# Minibinder mutants against a MogA/MoaB family protein

The target was a MogA/MoaB family molybdenum cofactor biosynthesis protein from Bacillaceae; the sequence shown may be one domain of it.

Target sequence: MWKVVVITVSNSVFQRKKPADTAVQIISCLHDCLNLHDGLKDSTISQDCVPDEIETIRETLIQWIDRERADLIITTGGTGLSRDDVTPEATRQVIDRFIPGMAEEMRRMALQTSRRAMLTRGLAGTRGNSLIINLPGSPESALTCLHAIHDQLLHALQVLQEDREQLAKEHKEIW

Starting binder sequence: STFEKALEIFKKAVEKYGIDNEYYEFFAKSQEKIEGKDPKLLDRIEELSKDVEDDELYDVPNEFLIIAYIAVKN

Computed backbone of the complex, before any changes:
Amino acid sequence: MWKVVVITVSNSVFQRKKPADTAVQIISCLHDCLNLHDGLKDSTISQDCVPDEIETIRETLIQWIDRERADLIITTGGTGLSRDDVTPEATRQVIDRFIPGMAEEMRRMALQTSRRAMLTRGLAGTRGNSLIINLPGSPESALTCLHAIHDQLLHALQVLQEDREQLAKEHKEIW
Amino acid sequence: STFEKALEIFKKAVEKYGIDNEYYEFFAKSQEKIEGKDPKLLDRIEELSKDVEDDELYDVPNEFLIIAYIAVKN
Repeated sequence: MWKVVVITVSNSVFQRKKPADTAVQIISCLHDCLNLHDGLKDSTISQDCVPDEIETIRETLIQWIDRERADLIITTGGTGLSRDDVTPEATRQVIDRFIPGMAEEMRRMALQTSRRAMLTRGLAGTRGNSLIINLPGSPESALTCLHAIHDQLLHALQVLQEDREQLAKEHKEIW
Repeated sequence: STFEKALEIFKKAVEKYGIDNEYYEFFAKSQEKIEGKDPKLLDRIEELSKDVEDDELYDVPNEFLIIAYIAVKN
């Protein structure tokens, strides 16, 4: 059973000027990618939204990981070169270990349709037993990146879950 | 009908927040797919439509659009 959150990093969505269109399409895709179509009862995909502010993004990521115990955290937006694009910097402050191969594969696939993908700064990594992935803000770019890595999501989550369970067993045995 | 109630709530959100009509039109044209594919999708809309407070009205388009994309994609 998986607890998943899709966090929109966008001033305009945060200000309620538009719906979270990219997050909506990511969630629809995740139902297929993680085989959640009939599993809605046991697994959850939540939505959240934050402005393009490092401290707010960082605190929200930590709350979802450390307090809510989310297994998968996907962000969308804030990965470009604009001054306001700060999602990777916030994510960097949260991650324990980077997974450069995921970011590389997402960029490689996006480069097949647009050379501007070499300018994206999104990261992938882990904090404790949670997987964190930065996606671009546009629906087409976000879905391209998600499709590039989708076949490895379930395995990655299972490895992290097994490690969490092993640590819990070791803690019980000491106490 | 349940779907007509959802359209009313969606339209209310469009008007209140100045949301582009393209989202409303996409949801409206998804009716046949939602009602015909999986009655759980229609049940989910009914659940989400219960007791919608004015401060929750913004979330209605997001939730209904997820259901519409699932229905149309498959």

Every structure and every verdict on binding below came from computation, and no experiment stands behind any of them.

(1) Swaps: P61M and I66K, both on helix 4 of the binder, made in the starting sequence. Predicted effect on the binder's hold on the target: much tighter. The starting sequence had no reliable modelled placement on the target, so there were no earlier contacts to compare. In the mutant, M61 rested against the target's P19 and K66 lay along the target's V24. Methionine is long and nonpolar, which probably suited a proline surface, but the two swaps came together and the credit can't be divided. Both were kept, and this mutant became the parent sequence.

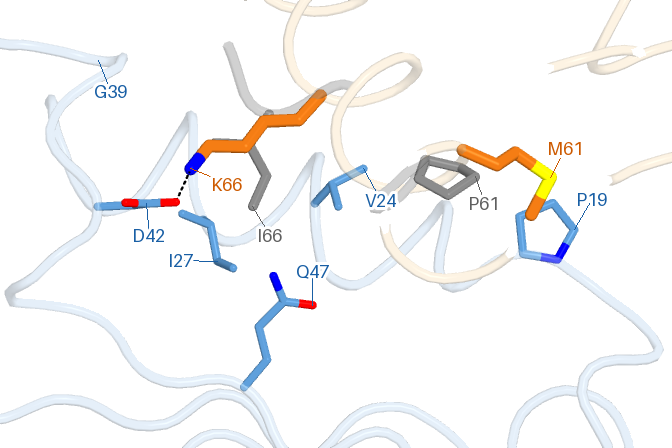
Close-up of P61M and I66K near target residues P19, V24 and I27, with the old side chains in gray, the new ones in orange and the target's residues in blue. These views use one predicted model apiece and draw its polar contacts as dashes; some don't hold up in repeat predictions, and the text doesn't count them.

(2) Mutant Y58F with K66N, both on helix 4; the target binding was, by prediction, greatly diminished. In the parent sequence, Y58 hydrogen-bonded to the backbone of the target's V13 and K18 and packed against R16, K18 and P19. F58 kept all of that packing but lost the hydrogen bonds. N66 still touched V24, as K66 had, and the binder's Y23 gained a hydrogen bond to the target's D21. Asparagine is shorter than lysine and may have covered V24 less well, though the pair leaves the blame open. Both swaps were dropped.

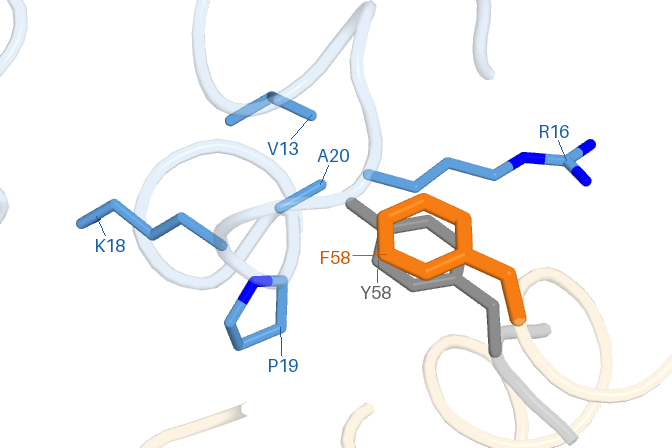
Close-up of Y58F, one of this mutant's two swaps, near target residues V13, R16, K18 and P19.

(3) Y58F with K73R, the first on helix 4 and the second in the loop near the binder's end — predicted call: better. F58 again gave up the hydrogen bonds to V13 and K18 and kept its packing on R16, K18 and P19. K73 had formed a salt bridge with the target's D32, whereas R73 made only light contact with S28 and C29. Elsewhere, the binder's E47 picked up a salt bridge with the target's K41. That new pairing of opposite charges may have helped, but the contacts at the two swapped positions don't explain the gain. Both swaps were kept, giving a new parent sequence with F58 and R73.

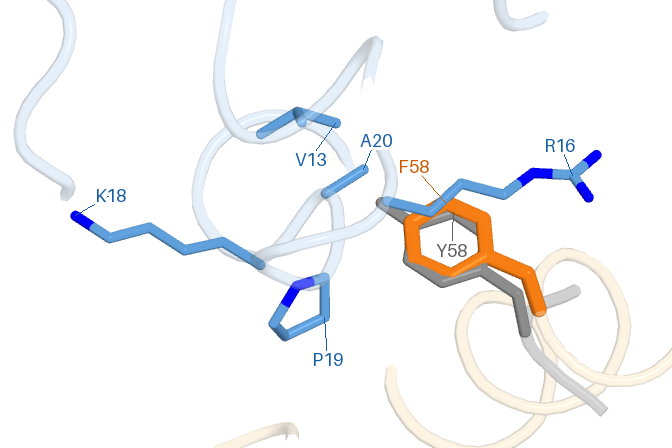
Close-up of Y58F, shown without its partner K73R, near target residues V13, R16, K18 and P19.

(4) Swaps: L41Q on helix 3 and F58Y on helix 4, the second restoring the original tyrosine. Predicted effect on the binder's hold on the target: looser. L41 had packed against the target's L40, and Q41 made no lasting contact. Y58 kept the packing on R16, K18 and P19 and regained a hydrogen bond to the backbone of K18. Nearby, the binder's Y69 lost its hydrogen bond to D21 while Y23 gained one. A polar glutamine was probably a poor match for a greasy leucine, but the swaps were not tested apart. The parent sequence stood.

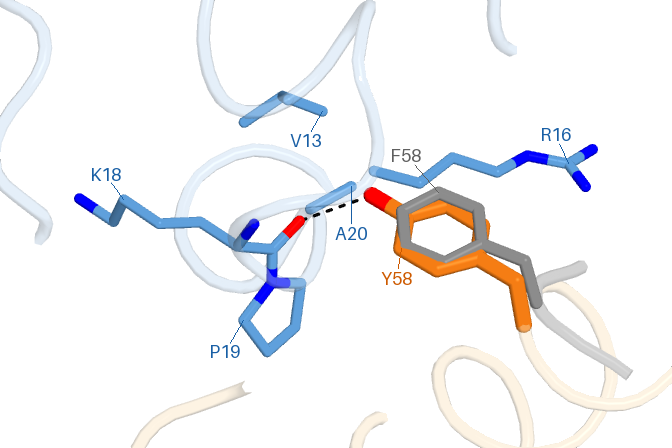
Close-up of F58Y, one of this mutant's two swaps, near target residues V13, R16, K18 and P19.

(5) Mutant K40Y with Y69Q, on helices 3 and 4; the target binding was predicted to be greatly diminished. In the parent sequence, K40 only grazed the target's D38 and L40. Y69 did far more: it hydrogen-bonded to D21 and Q25 and packed on D21, V24 and Q25. With both swaps in place, neither residue had a dependable modelled position at the interface. Glutamine has no aromatic ring, so it could not have replaced tyrosine's broad packing, and that loss is the likelier cause. K40Y can't be cleared, however. Neither swap was carried forward.

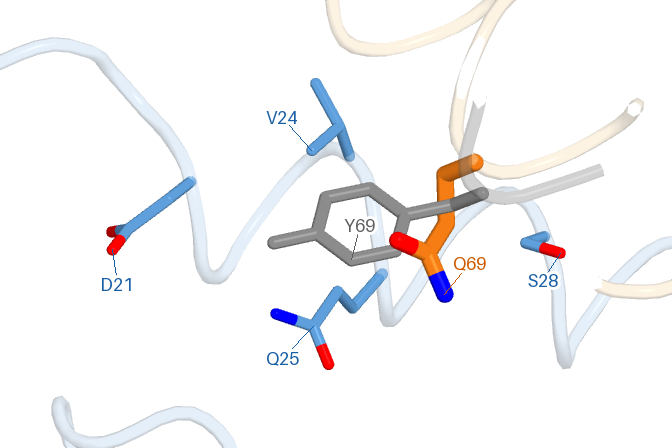
Close-up of Y69Q, one of this mutant's two swaps, near target residues D21, V24 and Q25.

(6) K66L, on helix 4 — predicted call: better. K66 had packed on the target's V24 and I27. L66 held both of those contacts and added S28. This was a single swap, so the predicted gain belongs to it. Leucine is uncharged and nonpolar, which probably suited the greasy V24 and I27 better than lysine's charged end did. The swap was kept, and the parent sequence now carried L66.

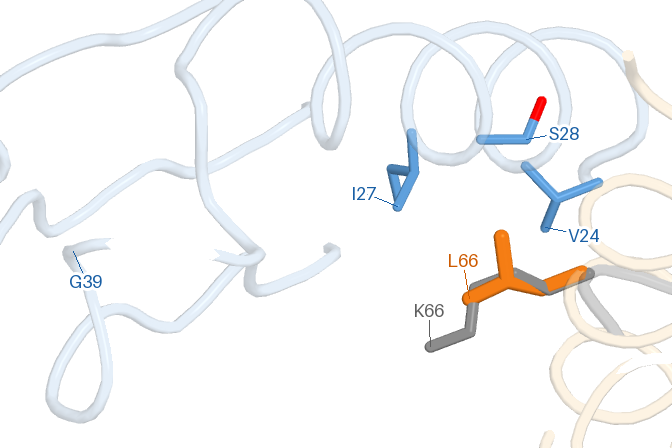
Close-up of K66L near target residues V24, I27 and S28.

(7) Swap: L66E, at the same helix 4 position. Predicted effect on the binder's hold on the target: looser. E66 still packed on V24 and I27 but no longer reached S28. Again a single swap accounted for the change. A negative charge set against two greasy side chains was probably the problem. L66 stayed in the parent sequence.

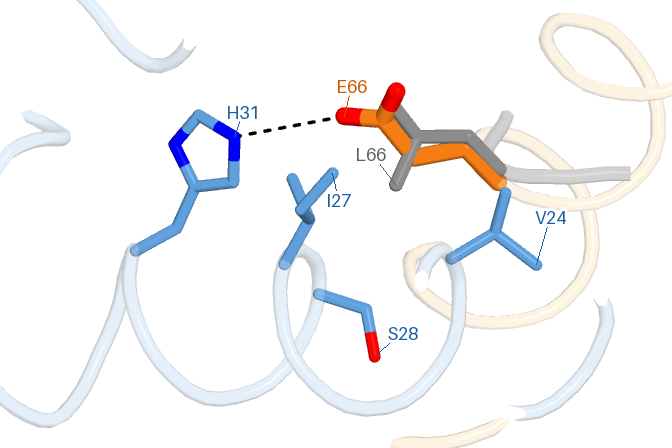
Close-up of L66E near target residues V24, I27 and S28.

(8) Mutant Y23L with N62Q, on helices 2 and 4; the target binding was, by prediction, greatly diminished. Y23 had packed on the target's P19 and D21, while L23 touched only P19. N62 had hydrogen-bonded to the backbone of A20 and packed on A20. Q62 kept the hydrogen bond but shifted its packing to P19. The binder's D59 also gained a salt bridge with the target's R16, which evidently did not make up the difference. Leucine lacks tyrosine's aromatic ring and may have covered this patch less well, but the two swaps can't be separated. Both were dropped.

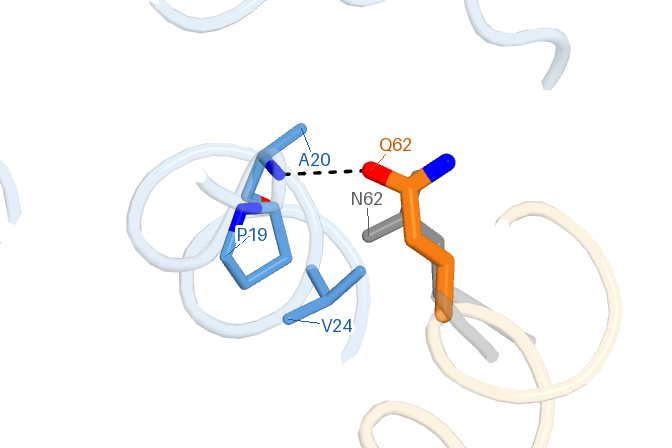
Close-up of N62Q, one of this mutant's two swaps, near target residues P19 and A20.

(9) Y17N with F58Y, on helices 1 and 4 — predicted call: no real difference. Y17 had hydrogen-bonded to the target's R16 and packed on it, and N17 kept only the packing. Y58 held R16, K18 and P19 as F58 had, and added hydrogen bonds to the backbone of V13 and K18. D59 again formed a salt bridge with R16. The polar contacts gained may have offset the one lost, though the pair can't prove it. The parent sequence was left as it was.

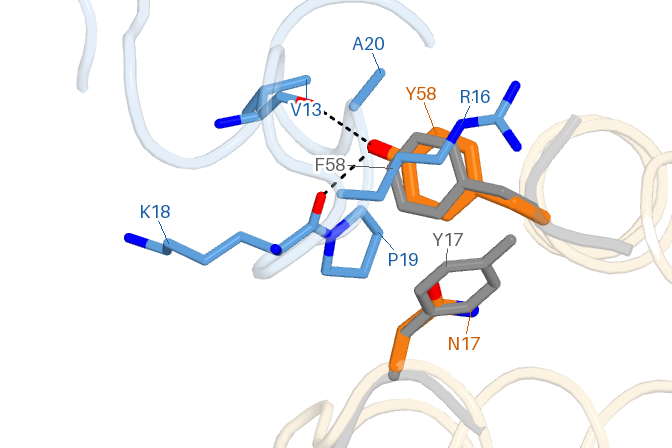
Close-up of Y17N and F58Y near target residues V13, R16, K18 and P19.

(10) Swaps: F58Y and L65F, both on helix 4. Predicted effect on the binder's hold on the target: much looser. Y58 made its hydrogen bonds to the backbone of V13 and K18 and packed on R16 and P19, but no longer on K18. L65 had packed on P19, whereas F65 turned up against D21 and V24. Y69 lost both its hydrogen bond to D21 and its packing there, and N62 began to touch P19. Phenylalanine is bulkier than leucine and may have crowded Y69 away from D21. F58Y had made no real difference alongside Y17N, so L65F is the stronger suspect, but it was never tried alone. Both swaps were dropped.

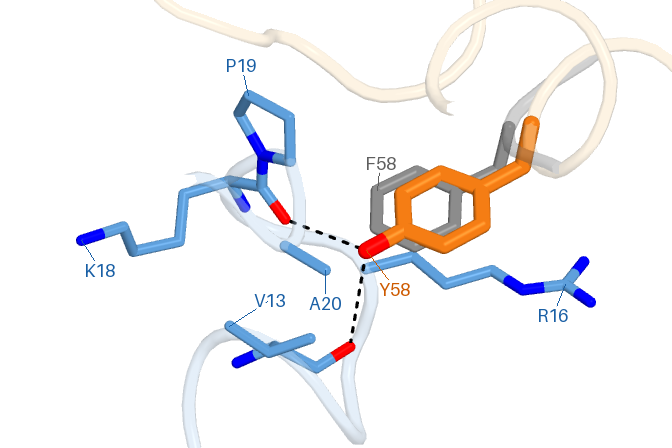
Close-up of F58Y, one of this mutant's two swaps, near target residues V13, R16, K18 and P19.

(11) Mutant Y23F with L66Y, on helices 2 and 4; the target binding was predicted to be diminished. F23 kept Y23's packing on P19 and D21. Y66 kept L66's packing on V24, I27 and S28 and added a hydrogen bond to H31. The losses lay nearby: Y69 let go of D21 entirely, and the binder's I70 came off S28, although R73 gained a hydrogen bond to S28. Tyrosine's greater size at 66 may have disturbed these neighbors, but Y23F can't be excluded. The parent sequence stood.

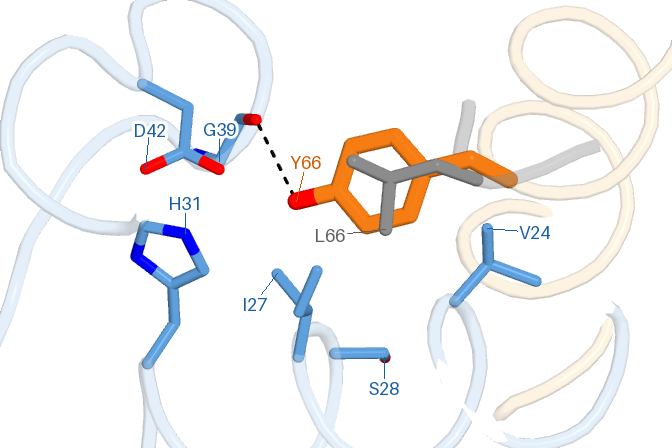
Close-up of L66Y, one of this mutant's two swaps, near target residues V24, I27, S28 and H31.

(12) N21D, on helix 2 — predicted call: no real difference. Neither N21 nor D21 of the binder (not to be confused with the target's own D21) made any lasting contact with the target. A new negative charge that touches nothing would be expected to matter little. The swap was not carried forward.

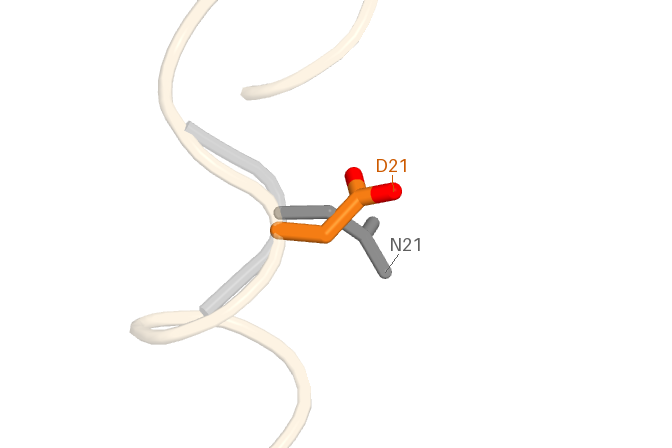
Close-up of N21D on the binder, with no target residue close enough to be drawn.

(13) Swap: F58M, on helix 4. Predicted effect on the binder's hold on the target: looser. F58 had packed on R16, K18 and P19, and M58 kept the first two but lost P19. N62 moved onto P19, apparently without making good the loss. This was a single swap, so the predicted drop belongs to it. Methionine is greasy but not aromatic, and the missing ring probably cost the contact with proline. F58 stayed.

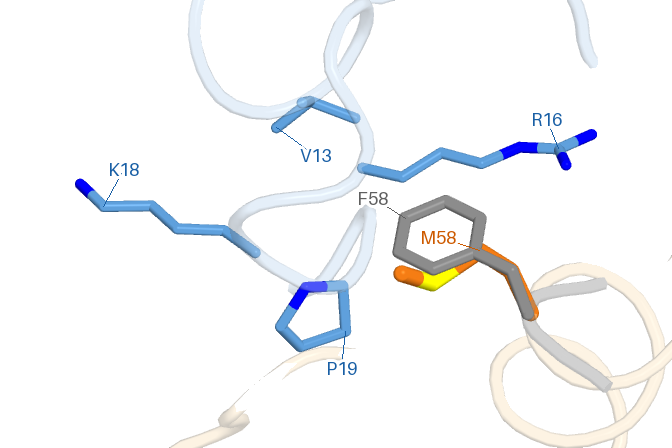
Close-up of F58M near target residues R16, K18 and P19.

(14) Mutant E46K, on helix 3; the target binding was, by prediction, preserved. Neither E46 nor K46 had a lasting contact with the target. The swap reversed a charge, but apparently too far from the interface to count. The parent sequence was unchanged.

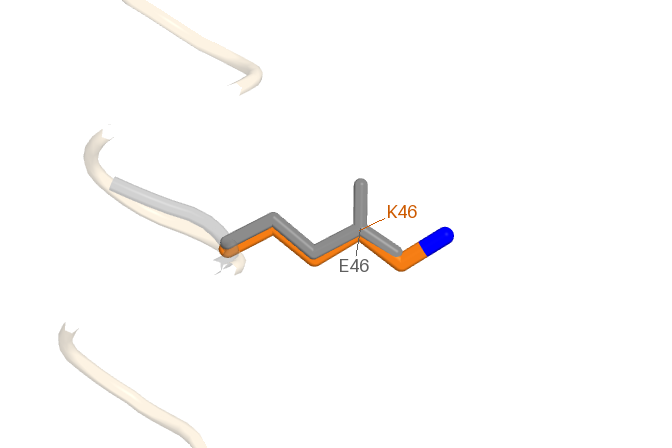
Close-up of E46K on the binder, with no target residue close enough to be drawn.

(15) Y17F, on helix 1 — predicted call: no real difference. Y17 had hydrogen-bonded to R16 and packed on it, and F17 kept only the packing. At the other end of the interface, R73 exchanged its salt bridge with D32 for a hydrogen bond to S28. The shared packing on R16 was probably what mattered at 17, since N17 had kept it too. The swap was not carried forward.

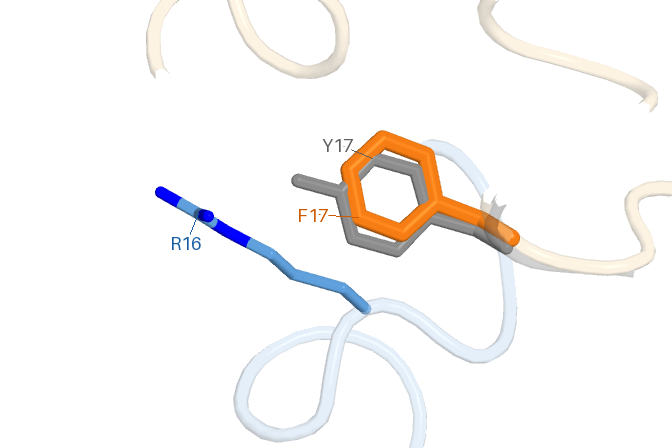
Close-up of Y17F near target residue R16.

(16) Swaps: M61L and Y69E, both on helix 4. Predicted effect on the binder's hold on the target: much looser. L61 packed on P19 just as M61 had. E69 kept only V24, losing tyrosine's hydrogen bonds to D21 and Q25 and its packing on both. Y23 gained a hydrogen bond to D21, but Y17 lost its hydrogen bond to R16, N62 came off A20 and L66 came off S28. Glutamate's negative charge probably sat badly near the target's negative D21. That makes Y69E the likelier culprit, though the pair doesn't prove it. Both swaps were dropped.

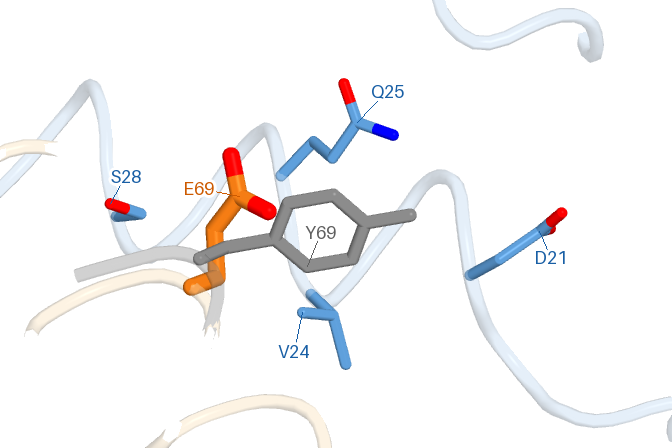
Close-up of Y69E, one of this mutant's two swaps, near target residues D21, V24 and Q25.

The best design overall was therefore the parent sequence set by K66L. It differed from the starting sequence by Y58F, P61M, I66L and K73R, and was predicted to bind far better.

Final binder sequence: STFEKALEIFKKAVEKYGIDNEYYEFFAKSQEKIEGKDPKLLDRIEELSKDVEDDELFDVMNEFLLIAYIAVRN

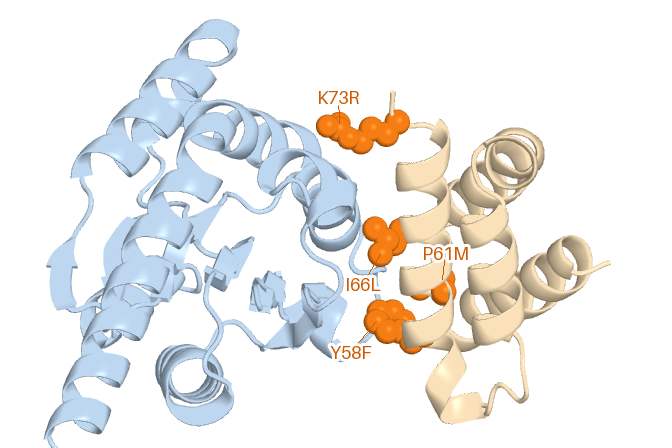
The whole final complex, with the target in pale blue, the binder in pale orange and the side chains that differ from the start as orange spheres.

**What this target wants from a binder**

The predictions favored a binder that laid helix 4 along the target's P19, V24 and I27, with polar contacts around the rim. Position 66 was the clearest case: it wanted a greasy, mid-sized side chain. Leucine beat lysine and glutamate in single swaps, while asparagine and tyrosine appeared only in weaker pairs. Position 58 wanted an aromatic ring against R16, K18 and P19. Methionine alone was worse, and the predictions did not settle the choice between phenylalanine and tyrosine.

Position 69 seemed to need tyrosine, which combined packing on V24 with hydrogen bonds to D21 and Q25. Glutamine and glutamate both came with large predicted losses, though each had a partner swap. Leucine at 65, asparagine at 62 and an aromatic residue at 23 looked worth keeping, on similarly shared evidence. Methionine at 61 covered P19, and leucine made the same contact but was never judged alone.

Position 17 was more forgiving, as losing its hydrogen bond to R16 made no real predicted difference. Arginine at 73 could pair with D32, but its separate value was never isolated. Positions 21 and 46 touched nothing, and the swaps tried there changed little. The predictions advised most plainly against a negative charge facing V24 and I27, and against giving up the ring at 58. More tentatively, they warned against replacing Y69 or adding bulk at 65.